# Designing a binder for a DUF4942 domain

The target is a DUF4942 domain-containing protein from Bacillota.

Target sequence: STSAYYHTCNVNLLHDLEKAFNYLGGTPQTSWDSYDIMRYVEKSEQIKNVRFRYFTVNFFKKGTAHITFTDENLDTLKKFNIFGSQQKGWLPPSYGKKQYQDMTPEEKSVINEFQGEDDYRYTLEHADQFIYDPKSSVPLLTQLS

Starting minibinder: RRRRRRLKLIFLLLYFVTLLASGETKLSEEEIQKMMDEAMKEYNEEDDDDDSFKVKVRIFKGKNSITIEITYIN

This is the structural model for those sequences.
């Protein structure tokens, strides 16, 4: 039915999101039983407070879903966003390598719009946490092309 | 193809969520939602094969959380 189609799309999206987070966080890919969640969602009109590894989801009658990230997940989100932005070419090639004060005005402008000087400084101080090694990104690059 | 398209959606969603979460951006929550609406319009127009449904997305900032609302529409 149409409802089952909507729920299936949401769960597939959530499964792919979890896989991306696992990849960037260095966590082993899990056989998280999203397929069983799909079956419950397909049978039910509404299911609330379904806890995934990185977010919580409310599923509503019309196929609407609320995906909620809390403070504990924001570091992983930041790492993912930096990685994706680098792959899209939205960040300068010097990102993660050069101190803000050493950047050109053009580079600073990009950083200011993306996250700001203070947050960039924090990111550099914790680069091992937020900046992924590009050599390990081939599967994700394939997905982006 | 649907996986590639889902990944495109995921990148769009996380980009705007991170902008909203950063606190350093000059853009208001309303301006970020407006930018997202424009990006989603382009995203929806790219999929000619998904002729029955389009995706509407909203982002809400809470005290300790950010919520993405995804709704399928015709």
């Amino acid at each position: 039915s149409t409802s089952a189609y909507y729920h299936t799309c949401n769960v597939n999206l959530l499964h792919d999101l979890e896989k991306a987070f696992n990849y960037l966080g260095g966590t082993p890919q899990t056989s998280w039983d999203s397929y069983d969640i799909m079956r419950y969602v397909e049978k039910s009109e509404q299911i609330k407070n379904v806890r995934f590894r990185y977010f919580t989801v409310n599923f509503f009658k019309k196929g609407t879903a609320h995906i909620t990230f809390t403070d504990e997940n924001l570091d992983t989100l930041k790492k993912f966003n930096i990685f994706g932005s680098q792959q899209k070419g939205w960040l300068p090639p010097s990102y993660g390598k050069k101190q803000y004060q050493d950047m050109t005005p053009e580079e600073k402008s990009v950083i200011n719009e993306f996250q700001g000087e203070d947050d960039y400084r924090y990111t550099l101080e914790h680069a091992d946490q937020f900046i992924y090694d590009p050599k390990s990104s081939v599967p994700l690059l394939t997905q982006l092309s | 193809r649907r996986r590639r398209r889902r990944l495109k959606l995921i990148f769009l969603l996380l980009y705007f969520v991170t902008l909203l979460a950063s606190g350093e951006t000059k853009l208001s929550e309303e301006e970020i939602q407006k930018m997202m609406d424009e990006a989603m319009k382009e995203y929806n127009e790219e999929d000619d094969d998904d002729d029955s449904f389009k995706v509407k997305v909203r982002i809400f900032k809470g005290k300790n959380s950010i919520t993405i609302e995804i709704t399928y529409i015709n």

All structures and binding effects described here are computed, not measured.

## Round 1

Problem: What does I70L, in the binder's second strand, do?

Solution: Predicted binding is essentially unchanged. Leucine keeps the backbone hydrogen bond to target A65 and adds contact with target I67, to no evident benefit. The starting sequence remains the working design.

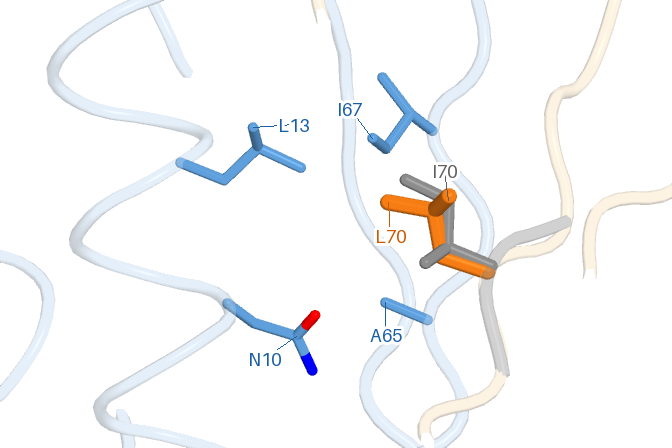
I70L with target L13, A65 and I67; in close-ups, the old side chain is gray, the new one orange and target residues blue. Here and below, any dashes link polar atoms that lie close in one sampled model; some don't hold up in repeat predictions, and the text doesn't count them.

## Round 2

Problem: How does the binder fare with T18H in its first helix and T67F in its second strand?

Solution: The modelled interaction gets weaker, and both mutations are dropped. Histidine reaches beyond target N81 to K78 and F114. Phenylalanine, lacking threonine's hydroxyl, gives up the hydrogen bond to target T68 and also leaves H66. That may be the cost, but neither mutation is tested alone.

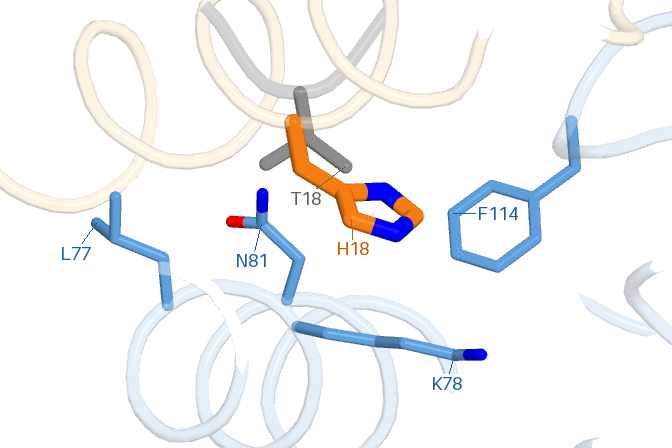
T18H with target L77, K78, N81 and F114.

## Round 3

Problem: What follows from S65Y, in the binder's second strand?

Solution: Predicted binding holds level, so serine stays. The larger ring rests on target T68 instead of T70, apparently an even trade.

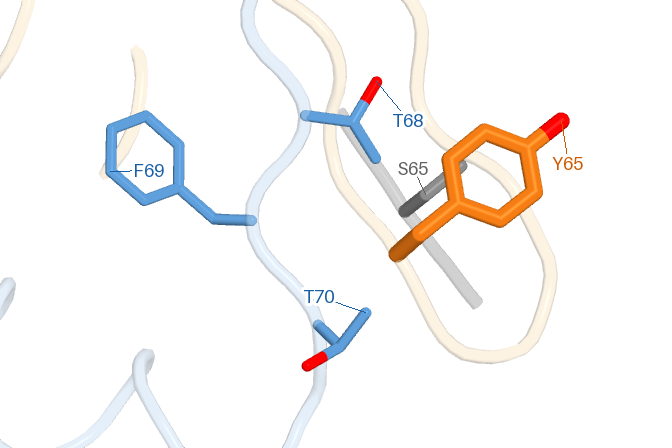
S65Y with target T68, F69 and T70.

## Round 4

Problem: What happens when R3K and L9M in the first helix join F53L in a loop?

Solution: The modelled interaction barely changes, and none is kept. Lysine loses arginine's salt bridge to target D16, but also escapes the like charge of target K19, perhaps offsetting the loss. Methionine still touches target L13, and leucine takes over phenylalanine's contacts with target Y5 and Y6.

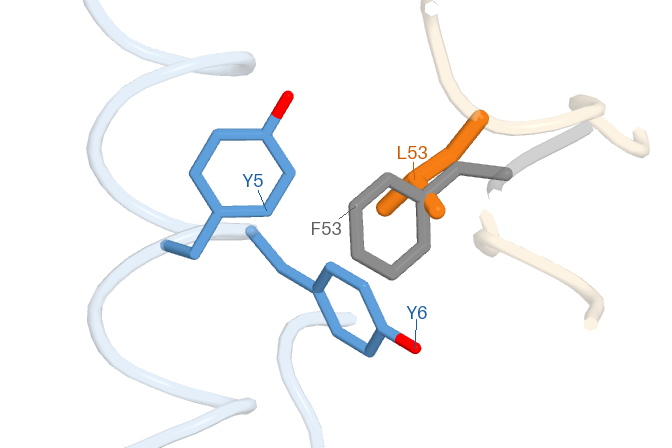
F53L with target Y5 and Y6, the old binder overlaid on the new pose.

## Round 5

Problem: What comes of combining L9M and T18Y in the first helix with T67N in the second strand?

Solution: The result is a large predicted loss, and the set is discarded. Methionine slips off target L13, while tyrosine adds target K78 to the N81 contact. Asparagine keeps the hydrogen bond to target T68 but leaves H66. Threonine's branched shape, which suits strands, may matter here, though no single mutation can be blamed.

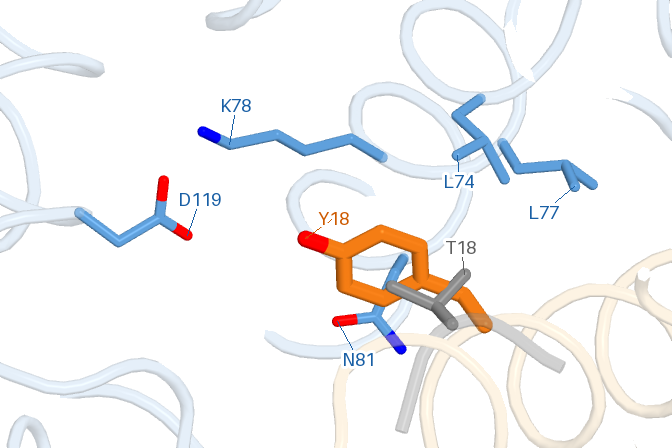
T18Y with target L74, L77, K78 and N81.

## Round 6

Problem: How does the first helix respond to L9P and F11M?

Solution: Predicted binding is weaker, so both are set aside. The binder shifts on the target, and proline has no lasting contact where leucine met target L13. Methionine keeps phenylalanine's contact with target F80 but trades G84 for A20, L24 and F83. Proline cannot donate a backbone hydrogen bond and may distort the helix, although losing the aromatic ring could also contribute.

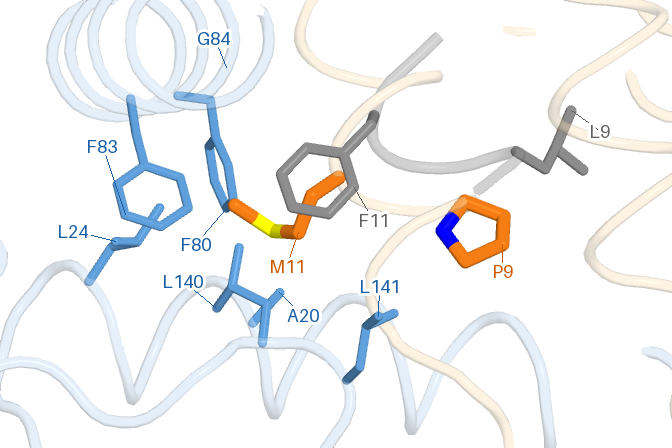
F11M and L9P with target A20, L24, F80, F83 and G84.

## Round 7

Problem: What is the effect of Y15R in the first helix together with Y72R in the second strand?

Solution: The pair brings a predicted gain and enters the working design. Binder R15 lies against target W90, as tyrosine did, and a positive charge can interact favorably with such a ring. Binder R72 gives up contacts with target Y6, C9 and N10 and forms a backbone hydrogen bond with G63, possibly extending the strand pairing. Either mutation could be responsible.

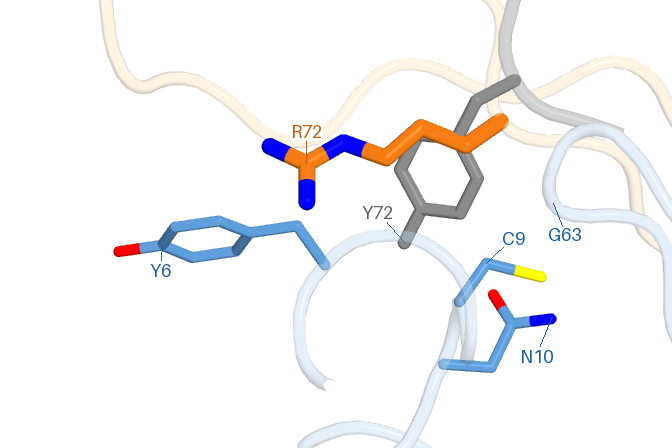
Y72R with target Y6, C9, N10 and G63.

## Round 8

Problem: What results from the loop mutation F53M plus I66V and I68A in the second strand?

Solution: The modelled interaction gets stronger, and all three are carried forward. Methionine settles on target T8, whereas phenylalanine by now only grazes N10. Valine and alanine preserve the backbone hydrogen bonds to target F69 and I67. Binder V17 and T18 gain contacts with target F69 and L77, respectively, so the smaller strand residues may let the helix sit closer. Individual contributions are unresolved.

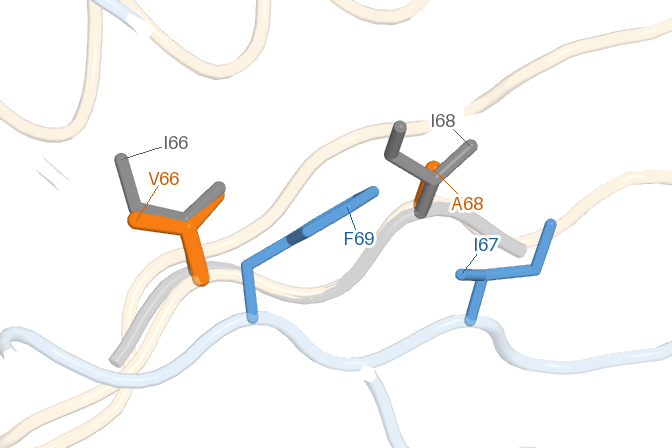
I68A and I66V with target I67 and F69.

## Round 9

Problem: What does a negative charge in the first helix, T18D, do?

Solution: There is no clear predicted gain or loss, and threonine stays. Aspartate swaps a hydrogen bond to the backbone of target L77 for one to N81, and also touches K78. Binder L9, T25 and K26 lose contacts, which may cancel any benefit.

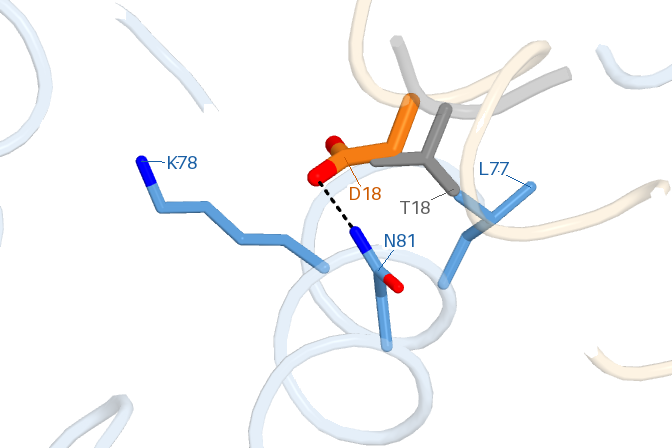
T18D with target L77, K78 and N81.

## Round 10

Problem: How does the loop mutation T25R affect the binder?

Solution: Predicted binding stays about the same, so it is not adopted. The hydrogen bond moves from the backbone of target E113 to that of N112, and the longer side chain reaches Q115 and G116. Neighboring binder E24 and K26 lose contacts, suggesting a rearranged loop that is no tighter.

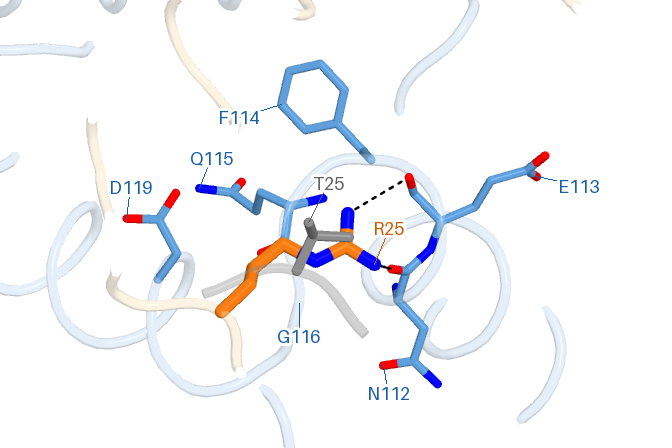
T25R with target N112, E113, Q115 and G116.

## Round 11

Problem: What happens with L7V in the first helix and R72L in the second strand?

Solution: The modelled interaction is little affected, and the working design stands. The shorter valine keeps target L144 but loses Q143. Leucine replaces arginine's current hydrogen bond to target H7 with packing on T8 and G63 and a backbone bond to G63. A positive charge at binder position 72 thus seems dispensable.

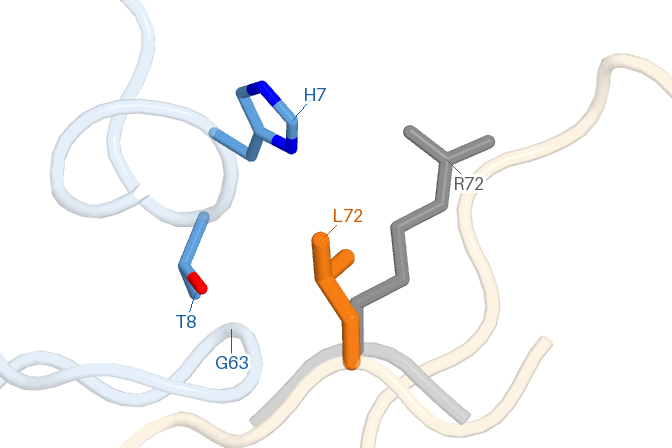
R72L with target H7, T8 and G63.

## Round 12

Problem: How do K8G in the first helix and E24M in the following loop fare?

Solution: Predicted binding hardly moves, and neither is retained. Glycine removes only a glancing contact with target L144. Methionine still touches target D119, shedding both glutamate's like-charge repulsion and its hydrogen bond to that residue's backbone, effects that may balance.

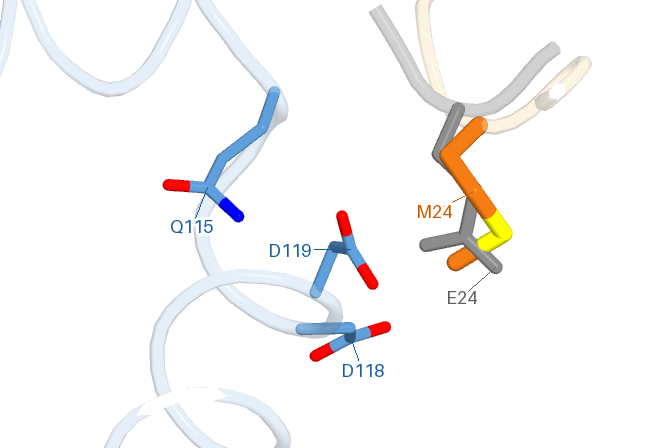
E24M with target Q115, D118 and D119.

## Round 13

Problem: What does R4K, near the start of the first helix, change?

Solution: It makes no real difference to predicted binding and is left out. Arginine only brushes target Q143, and lysine keeps the charge without a persistent contact, so little seems to be at stake.

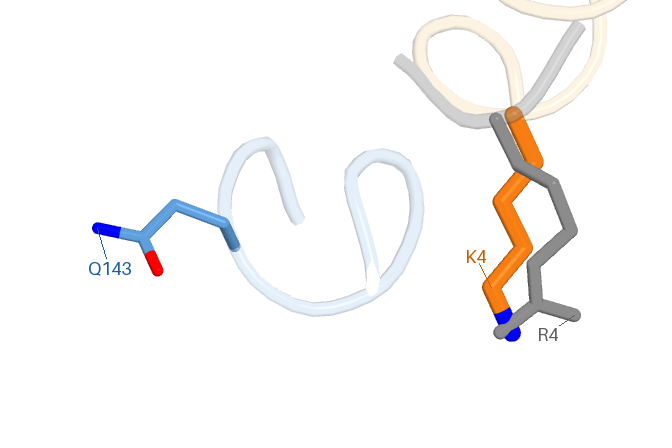
R4K with target Q143.

## Round 14

Problem: What follows from two tyrosines in the first helix, R6Y and T18Y?

Solution: The modelled interaction remains comparable, and both are passed over. Binder Y6 loses the salt bridge to target D16 and contact with L13, but keeps N12 and hydrogen-bonds to N10. Binder Y18 gives up the bond to target L77's backbone while adding contact with K78. Its tolerance here hints that T18Y alone does not explain round 5, though the surrounding sequence differs.

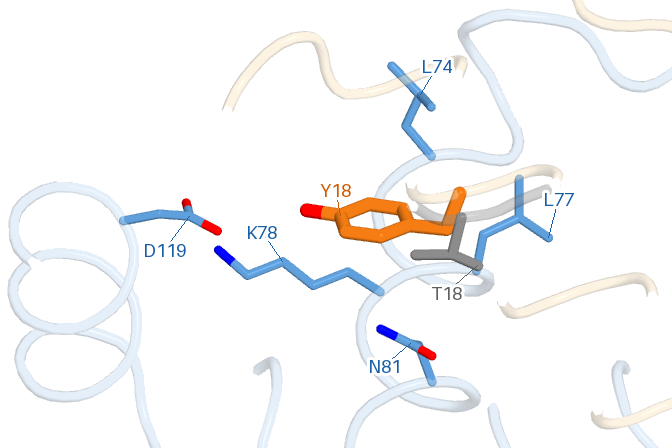
T18Y with target L74, L77, K78 and N81.

## Round 15

Problem: What is the outcome of K8F in the first helix with A68K in the second strand?

Solution: Predicted binding is far weaker, and both are rejected. The binder can no longer be placed reliably, so its new contacts are unknown. Binder K8 scarcely touches target L144, whereas A68 pairs with the backbone of target I67 in a hydrophobic region. Burying a long, charged lysine there is a plausible cause, but K8F cannot be excluded.

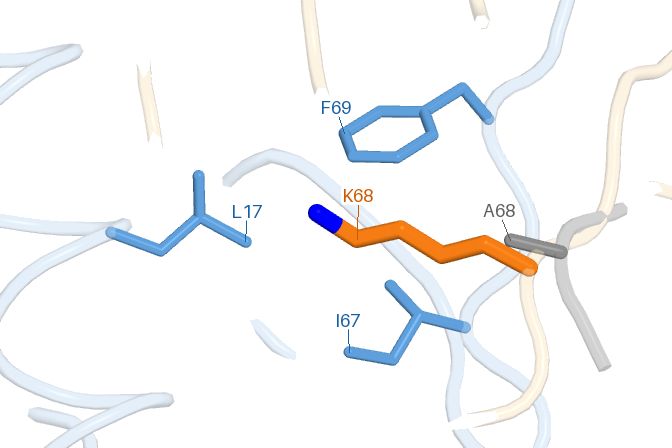
A68K with target L17, I67 and F69.

## Round 16

Problem: What does L14I, in the first helix, do?

Solution: Predicted binding is stronger, and the mutation joins the working design. Isoleucine retains leucine's contacts with target L17, F21, F69, L77 and F80 and adds N81. Binder K8, I10 and L12 also gain contacts with target K88, F80 and W90, respectively, although a few others lapse. With size and hydrophobicity unchanged, the different branching probably seats the helix better.

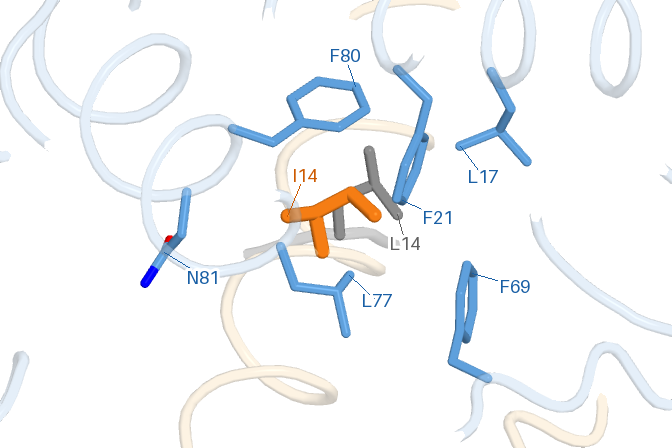
L14I with target L17, F21, F69, L77, F80 and N81.

## What the target wants from a binder

The best design carries L14I, Y15R, F53M, I66V, I68A and Y72R. It shows a large predicted gain over the start, with a confidently modelled interface.

Final sequence: RRRRRRLKLIFLLIRFVTLLASGETKLSEEEIQKMMDEAMKEYNEEDDDDDSMKVKVRIFKGKNSVTAEITRIN

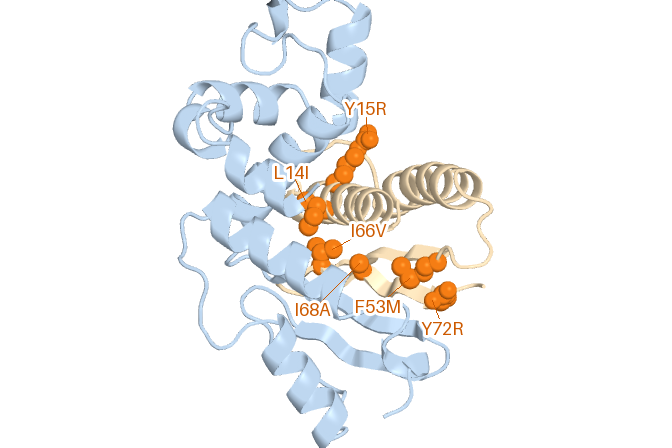
The final complex, with the target pale blue, the binder pale orange and side chains that differ from the start as orange spheres.

The predictions favor a helix with hydrophobic side chains at binder positions 10, 11, 14 and 17, covering the target surface around L17, F21, F69, L77 and F80. Isoleucine at 14 is the only gain traced to a single mutation. At the edges, binder R15 meets target W90 and binder R6 pairs with target D16, though that salt bridge appears replaceable.

They also favor a strand, binder positions 64 to 71, running alongside target T64 to D71. Small nonpolar residues at binder 66 and 68, with methionine at nearby 53, do well as a group. Threonine at binder 67 seems worth keeping for its contacts with target H66 and T68, since both sets of mutations that replace it weaken predicted binding.

Proline in the first helix and lysine at binder 68 are best avoided, although each is tested only alongside another mutation. Extra contacts at binder 18 or 25 bring no predicted gain; the models appear to reward a close fit of helix and strand against the target's hydrophobic surface.